Some protein surfaces offer a binder one kind of chemistry; this one offers two, side by side. The target is a HicB-like antitoxin from Archaea, a member of a family whose proteins neutralise partner toxins. Part of its site is helical, with greasy side chains interrupted by acidic ones. The rest is strand and loop, where serines and exposed backbone groups call for hydrogen bonds. A good binder has to bury oil against the first part and satisfy polar groups on the second, without placing negative charge against the target's acids.

Every structure and every outcome below is computed, not measured, so real binding could turn out differently.

Target sequence: MKSLGLTAVIWKEGKHYVSLCPQIDVSSFGLTKAEAMENLKEAASLYLEAAKQLKLPLPAKASYKKLVLPLKLAQ

Starting binder, a 71-residue helical miniprotein: GEEVLAYLRKRARTIKDPEEAREAAAAFNAFAKFLSVEDAEEVVDEFRQNPFPSPERLRQMEFKLERLRRQ

Predicted starting complex, target first:
């Protein structure tokens, strides 16, 4: 059996959580992290089911690294 | 573009129960990024007129639409 591993990034925006799968550029939202993740999984699954038929981009391989920047507050 | 709009409209117009509403909303969430804001608004309007999408699903679609408007 072949499975496709995709990455989800989740963060809070105001009262909502936003979730994103960067490999297919699909995002979703929820009032909780779990809801945002569940909604993302539904959207990503539909994307993968239909993307070939709709001639849309399929997932690309990705690398993820932590970026450390020397930033200062407000200035 | 045009194929994505046709696909989403067809799903929205054929919603006949809550499960189809859930699936159509998920499809909108997955594919709306390929639409102009005007076309995305039309799809959301079709969802608003349908009795099956839950208020929660409509709010998710509205949030997605708002993010498209900000591009």
């Amino acid at each position: 059996m072949k499975s496709l591993g995709l990455t989800a990034v989740i963060w809070k925006e105001g009262k909502h959580y936003v979730s994103l799968c960067p490999q297919i550029d699909v995002s979703s939202f929820g009032l909780t992290k779990a809801e945002a993740m569940e909604n993302l999984k539904e959207a990503a699954s539909l994307y993968l089911e239909a993307a070939k038929q709709l001639k849309l981009p399929l997932p690309a391989k990705a690398s993820y690294k932590k970026l450390v920047l020397p930033l200062k507050l407000a200035q | 573009g045009e194929e994505v709009l046709a696909y989403l409209r067809k799903r929205a117009r054929t919603i006949k129960d809550p499960e189809e509403a859930r699936e159509a909303a998920a499809a909108f969430n997955a594919f709306a990024k390929f639409l102009s804001v005007e076309d995305a608004e039309e799809v959301v309007d079709e969802f608003r007129q349908n009795p099956f999408p839950s208020p929660e699903r409509l709010r998710q679609m509205e949030f997605k639409l708002e993010r498209l408007r900000r591009q």

Helix 2 of the binder lies at the centre of the starting interface. Its Phe31 and Phe34 pack among the target's Leu46, Tyr47, Ala50, Leu54, Leu56 and Pro57, helped by Val4 and Tyr7 on helix 1. Binder Arg22 forms a salt bridge with target Glu42, and binder Lys33 does the same with target Asp25. Helix 4 faces the strands: Lys64 hydrogen-bonds to target Ser27, and Phe63 packs on target Phe29. This design is the first parent.

### Mutant 1: F34M and E56L

In the parent, Phe34 on helix 2 packs against the target's Tyr47, Leu56 and Pro57. Glu56, at the start of helix 4, sits near target Glu35, which carries the same negative charge. The first mutation swaps an aromatic ring for a flexible thioether chain; the second replaces a charge with a greasy side chain.

Predicted affinity falls, and the parent stays. The model gives no dependable placement for either new side chain. Losing the ring from a pocket that contains Tyr47 and Pro57 may be part of the cost, but the two mutations cannot be separated.

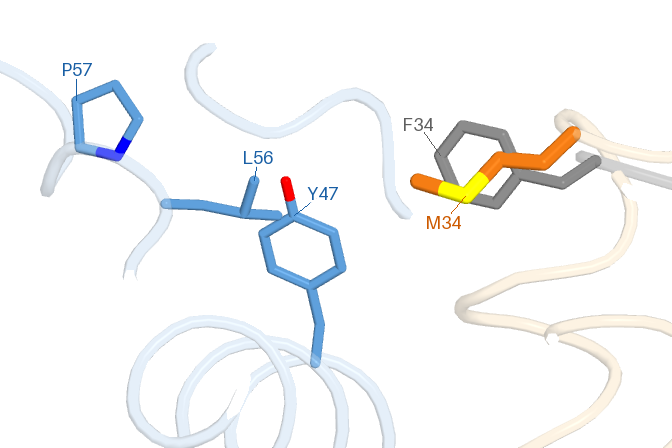
Close-up of F34M, with the old side chain in gray, the new one in orange and the target's Tyr47, Leu56 and Pro57 in blue. In every panel, a dashed line is a polar contact in that particular model; some don't hold up in repeat predictions, and the text doesn't count them.

### Mutant 2: Q60N

Gln60, on helix 4, hydrogen-bonds to target Glu35. Asparagine carries the same amide on a side chain one carbon shorter.

Predicted affinity rises, and Q60N enters the parent. Asn60 leaves Glu35 and instead hydrogen-bonds to target Ser28 and to the backbone of target Phe29, while also packing on Phe29. Elsewhere, binder Glu56 now packs on Glu35, and binder Asn29 keeps its hydrogen bond to Ser28 but loses the one to the backbone of Ser27. The shorter amide probably suits the polar strand better than the longer one did.

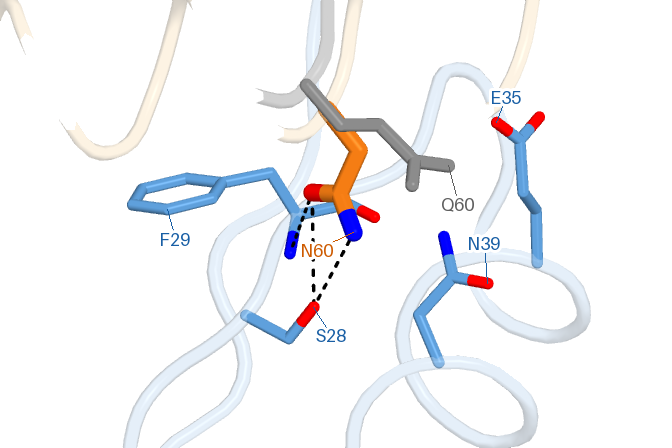
Close-up of Q60N beside the target's Ser28, Phe29, Glu35 and Asn39.

### Mutant 3: A27W and E56Q

Ala27, on helix 2, only grazes target Leu46. Glu56 packs on target Glu35 despite the matching charge. Here the small alanine becomes the largest natural side chain, and the acid becomes its neutral amide.

This time predicted affinity falls, so neither mutation is kept. No trustworthy view of the new contacts is available. Tryptophan may simply be too bulky for a place where alanine already lies close to the target, although E56Q could also contribute.

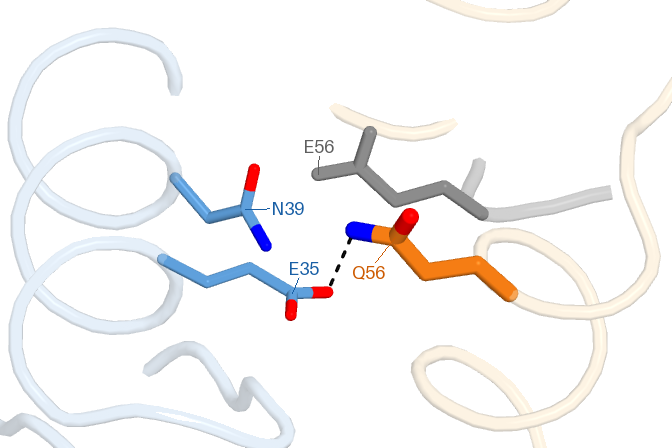
Close-up of E56Q beside the target's Glu35 and Asn39.

### Mutant 4: E3R and E56M

Glu3, on helix 1, lies at the fringe of the interface, lightly touching the target's Gln53, Leu54 and Lys55. Glu56 is still packed on target Glu35. One mutation reverses a charge, and the other removes one.

The result is another fall in predicted affinity, and the parent is unchanged. The new side chains cannot be placed with confidence. Arginine at position 3 would bring positive charge towards target Lys55, a plausible source of repulsion, but the effect of E56M is mixed in with it.

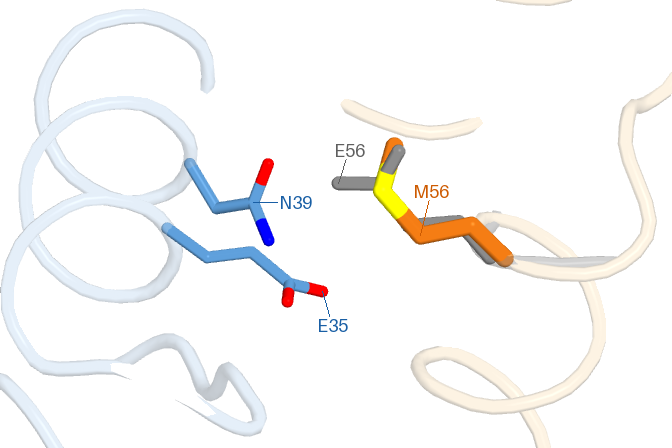
Close-up of E56M beside the target's Glu35 and Asn39.

### Mutant 5: A27I

This mutation stands alone. Ala27 lightly touches target Leu46, and isoleucine offers that leucine a larger, greasy, branched partner.

Predicted affinity falls, and alanine remains in the parent. The model does not commit to a position for Ile27. Since isoleucine is a good chemical match for leucine, size is the likelier problem: there may be little spare room between helix 2 and the target here.

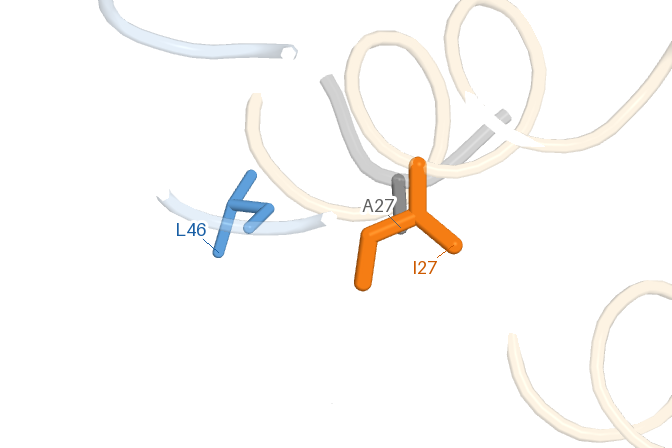
Close-up of A27I beside the target's Leu46.

### Mutant 6: Y7W and A27L

Tyr7, on helix 1, packs on target Leu54 in the current parent, and Ala27 has its slight contact with target Leu46. Both positions receive larger hydrophobic side chains.

Once more predicted affinity falls, and both mutations are dropped. The new contacts are unresolved. Added bulk at position 27 is a reasonable suspect, given the result for A27I alone, but Y7W is never tested by itself and may share the blame.

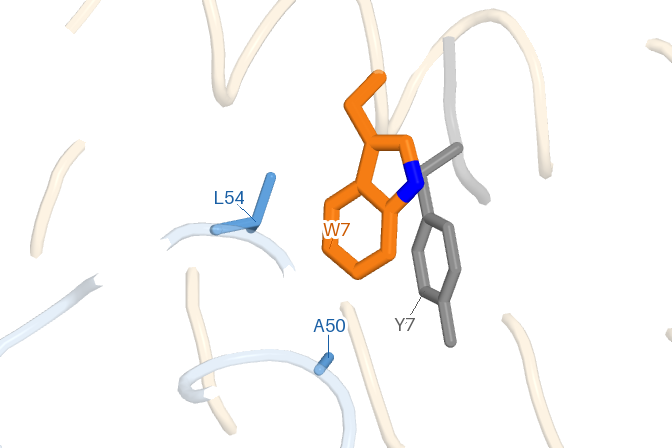
Close-up of Y7W beside the target's Ala50 and Leu54.

### Mutant 7: R22F and N60L

Arg22, on helix 2, packs on target Glu42 and forms a salt bridge with it. Asn60 hydrogen-bonds to target Ser28 and to the backbone of target Phe29, and packs on Phe29. Both polar side chains become hydrophobic.

Predicted affinity falls by a large margin, and the parent stands. The new arrangement is not reliably modelled. Neither phenylalanine nor leucine can replace a salt bridge or a side-chain hydrogen bond, which probably explains much of the loss, though not how it divides between the two positions.

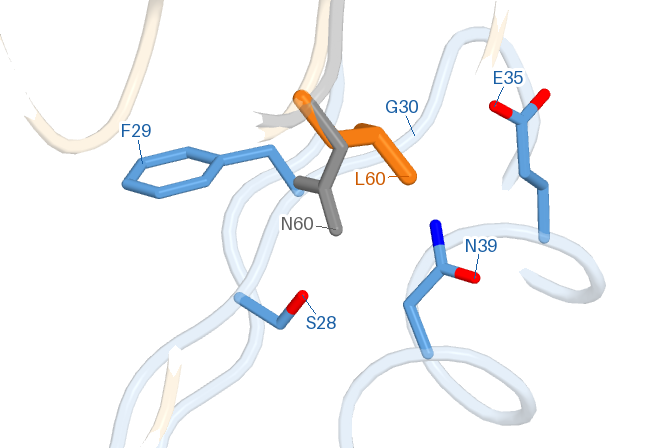
Close-up of N60L, laid onto the earlier design's pose, beside the target's Ser28, Phe29, Gly30, Glu35 and Asn39.

### Mutant 8: E23R and N29D

Glu23, on helix 2, barely reaches target Leu46. Asn29, further along the same helix, hydrogen-bonds to target Ser28. The first mutation turns a negative charge positive, and the second turns a neutral amide into an acid.

Predicted affinity rises, and both mutations join the parent. Arg23 makes only slight contact with target Glu42 and Leu46, while Asp29 keeps the hydrogen bond to Ser28 and packs on it. Binder Phe63 now also packs on target Val18, whereas binder Arg57 loses its salt bridge with Glu42. Positive charge near Glu42 is a likely benefit of E23R, but the pair is only tested together.

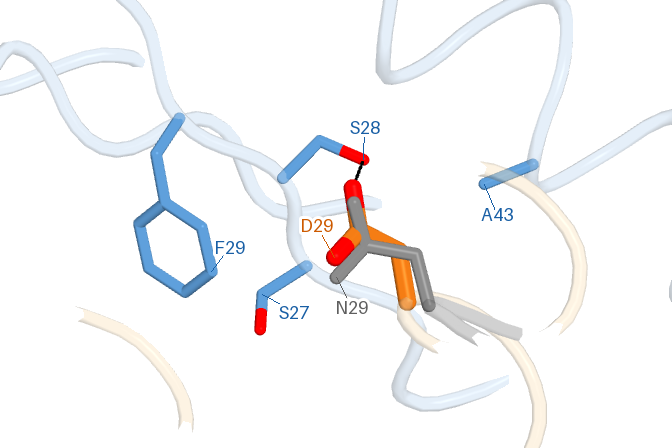
Close-up of N29D beside the target's Ser27, Ser28, Phe29 and Ala43.

### Mutant 9: V4N and N60R

Val4, on helix 1, packs on target Leu56. In the current parent, Asn60 packs on target Phe29. The mutations put a polar amide in the greasy spot and a long, positively charged chain in the strand-facing one.

Predicted affinity falls, so valine and asparagine stay. Yet Arg60 makes many contacts: hydrogen bonds to target Ser28 and Asn39, a salt bridge with Glu42, and packing on Phe29 and Asn39. Asn4, by contrast, holds no steady contact, and binder Tyr7 and Phe31 both lose their packing on target Leu54. The weakened hydrophobic side may outweigh the new polar contacts.

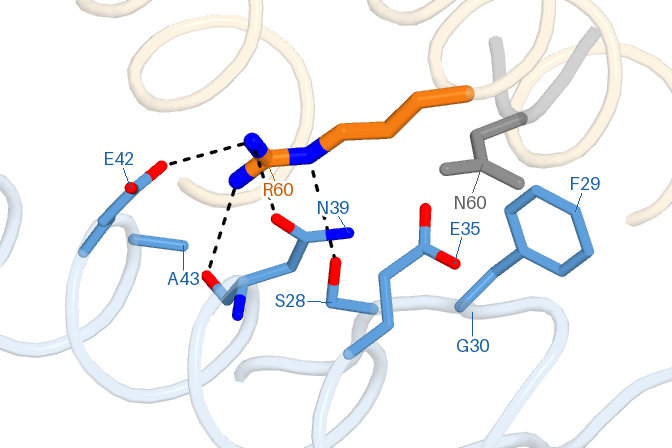
Close-up of N60R beside the target's Ser28, Phe29, Gly30, Glu35, Asn39, Glu42 and Ala43.

### Mutant 10: F63L and K64Q

These neighbours sit on helix 4. Phe63 packs on the target's His16, Val18 and Phe29. Lys64 hydrogen-bonds to both the side chain and the backbone of target Ser27, and packs on Phe29. One mutation trades an aromatic for a smaller aliphatic side chain; the other trades a charge for a neutral amide.

Predicted affinity rises, and the parent takes on both. Leu63 still packs on His16 and Phe29 but no longer on Val18, while Gln64 keeps every contact that Lys64 made. Binder Lys33 loses its salt bridge with target Asp25. The contact changes do not explain the gain, though they do show that position 64 can do its work without a charge.

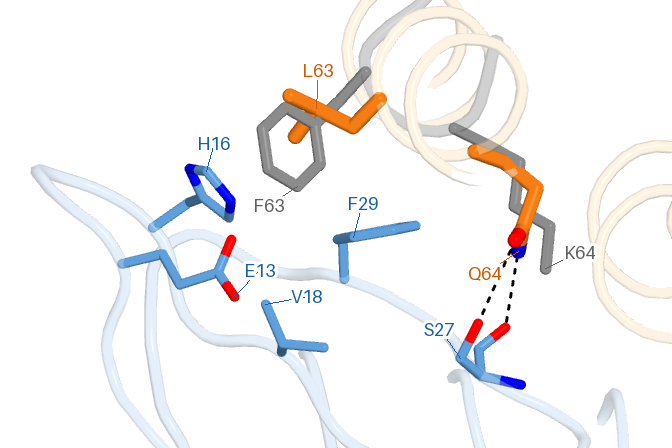
Close-up of F63L and K64Q beside the target's Glu13, His16, Val18, Ser27 and Phe29.

### Mutant 11: D29A and F31A

Asp29 hydrogen-bonds to target Ser28 and packs on it. Phe31, two residues along helix 2, packs on the target's Leu46, Tyr47, Ala50, Leu54 and Leu56. Both side chains are cut back to a methyl group.

The drop in predicted affinity is large, and the parent keeps both residues. The mutant's own contacts are not reliably resolved. Alanine cannot fill the space of a phenylalanine held by so many hydrophobic neighbours, so F31A is the likelier main cause, although D29A also removes a hydrogen bond.

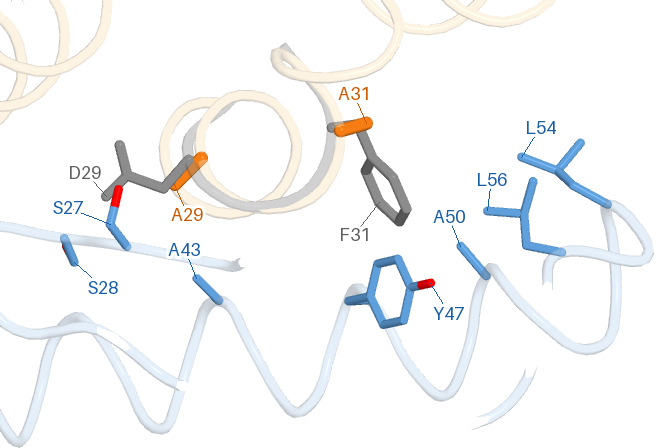
Close-up of F31A and D29A beside the target's Ser27, Ser28, Ala43, Tyr47, Ala50, Leu54 and Leu56.

### Mutant 12: E46I and P53A

Neither residue has a steady contact with the target. Glu46 is on helix 3, and Pro53 is in the loop that follows it. An acid becomes a branched hydrophobic residue, and a rigid proline becomes alanine.

Predicted affinity rises, and both mutations are carried forward. Ile46 and Ala53 do not touch the target either, so the contacts offer no explanation. Any benefit would have to be indirect, perhaps through the binder's own fold.

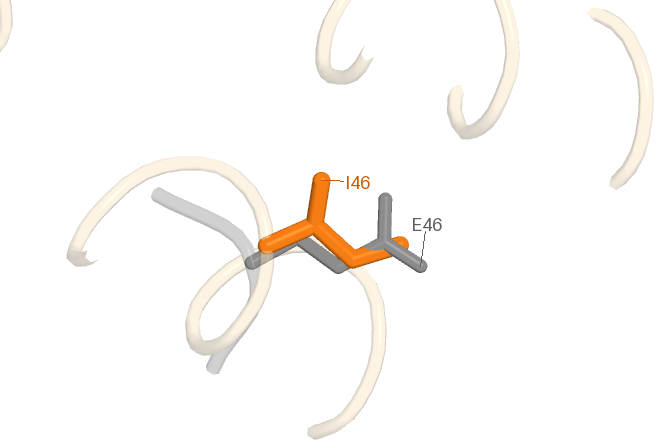
Close-up of E46I, which has no target residue near enough to be drawn.

### Mutant 13: E56Y

In the current parent, Glu56 has no steady contact with the target. Tyrosine removes its charge and adds a large aromatic ring with a hydroxyl group.

Predicted affinity holds roughly level, and the parent keeps Glu56. Tyr56 does find partners, packing on target Leu31 and hydrogen-bonding to target Glu35 and Asn39. New contacts at this edge of the site seem to add little, perhaps because they come with offsetting costs.

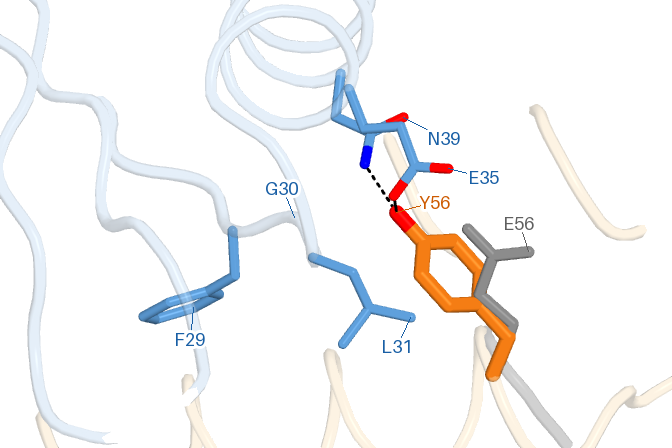
Close-up of E56Y beside the target's Phe29, Gly30, Leu31, Glu35 and Asn39.

### Mutant 14: E2P and R11Y

Both mutations fall on helix 1. Glu2 has no steady target contact, and Arg11 only skims target Leu46. Proline, which lacks a backbone NH, goes in near the start of the helix, and tyrosine replaces the arginine.

Predicted affinity barely moves, and the parent is retained. Pro2 touches nothing on the target, Tyr11 makes the same slight contact as Arg11, and binder Val4 loses its packing on target Leu56. With so little change at either mutated position, a near-neutral result is unsurprising.

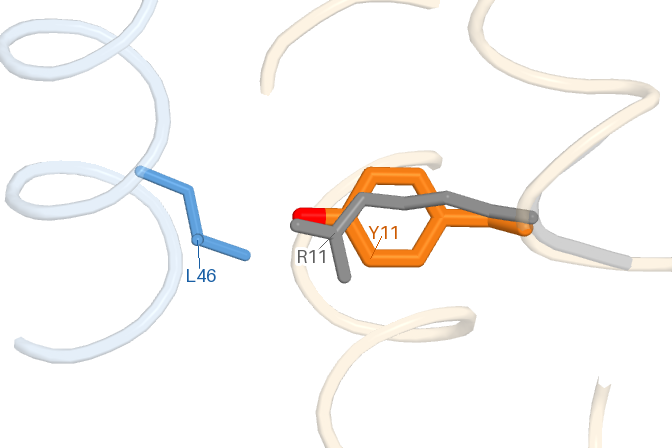
Close-up of R11Y beside the target's Leu46.

### Mutant 15: R59K and Q64I

Arg59, on helix 4, lightly touches target Leu31. Gln64 hydrogen-bonds to the side chain and backbone of target Ser27 and packs on target Phe29. The first mutation keeps the positive charge; the second replaces an amide with a hydrocarbon.

Predicted affinity falls steeply, and the parent is unchanged. Ile64 still packs on Phe29, but both hydrogen bonds to Ser27 are gone. Lys59 has no steady contact, and binder Asp29 loses its packing on target Ser28. The missing hydrogen bonds are the likeliest reason, with a smaller part for R59K not excluded.

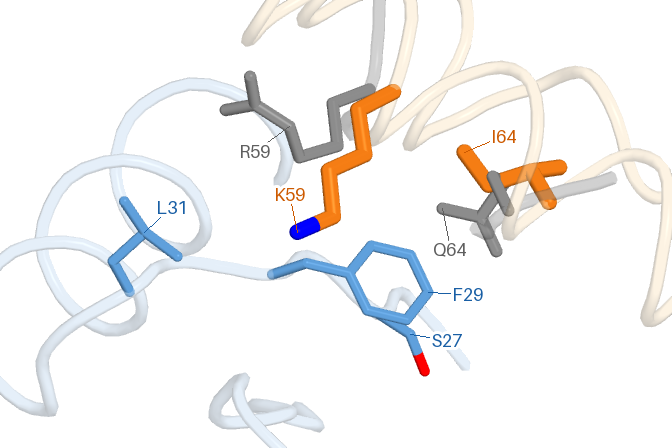
Close-up of Q64I and R59K beside the target's Ser27, Phe29 and Leu31.

### Mutant 16: A27H

Ala27 still only brushes target Leu46. Histidine is larger and more polar, with an aromatic ring.

Predicted affinity falls, and alanine stays. His27 does pack on Leu46, but binder Phe31 loses its packing on Leu46 and Leu54, and binder Val4 loses Leu56. The larger side chain seems to gain its own contact at the expense of better ones nearby.

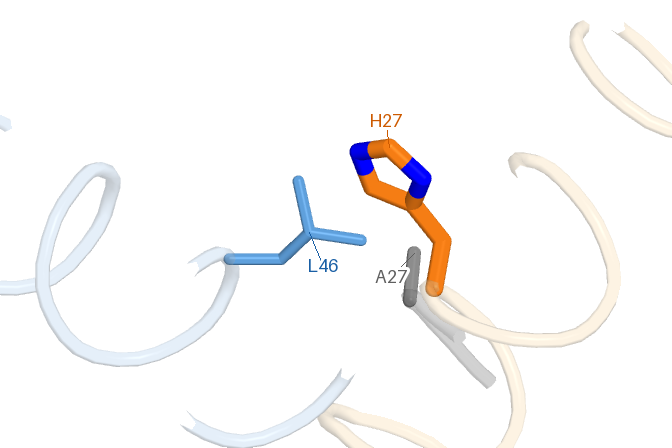
Close-up of A27H beside the target's Leu46.

### The best design and what this target wants

The overall best is the parent left by mutant 12. It carries Q60N, E23R, N29D, F63L, K64Q, E46I and P53A, and its predicted affinity is far above that of the starting design.

Final binder: GEEVLAYLRKRARTIKDPEEARRAAAAFDAFAKFLSVEDAEEVVDIFRQNPFASPERLRNMELQLERLRRQ

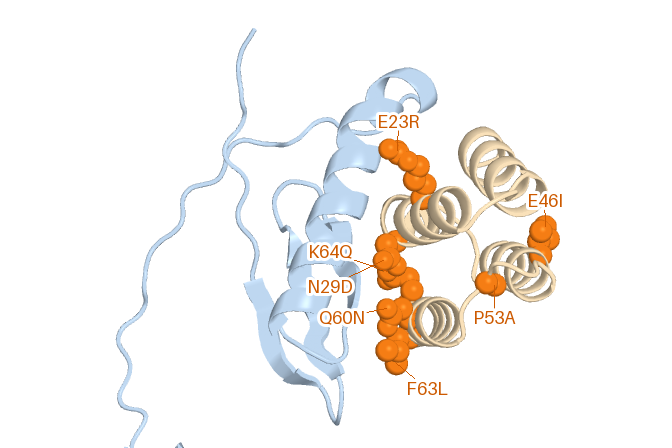
The whole final complex, with the target in pale blue, the binder in pale orange and the side chains that differ from the start as orange spheres.

The predictions favor a binder that treats the two halves of the site differently. Against the target's Leu46, Tyr47, Ala50, Leu54, Leu56 and Pro57, they favor hydrophobic side chains at binder positions 4, 7, 31 and 34, with aromatics at the last three. Mutations at all four accompany losses, but always alongside a second mutation, so their separate weights remain uncertain.

Position 27 is clearer. Isoleucine and histidine each lower predicted affinity on their own, and tryptophan and leucine do so in company. A small alanine is favored there, even though it touches little.

Against the strand, the predictions favor short or neutral polar side chains: asparagine at 60, supported by a mutation tested alone, and glutamine at 64, where the hydrogen bonds to Ser27 appear to matter. Aspartate at 29 serves Ser28, and leucine at 63 is enough to cover Phe29, though both arrive with partner mutations. Arginine at 22 suits the acidic Glu42, and lysine at 33 reaches the backbone of target Ile24 and Asp25.

What to avoid follows from this: bulk at position 27, greasy side chains where the strand needs hydrogen bonds, and trimming of the central aromatics. Position 56 calls for restraint, since no replacement tried there raises predicted affinity. Nor is a longer list of contacts a guarantee, as N60R with V4N and E56Y both show.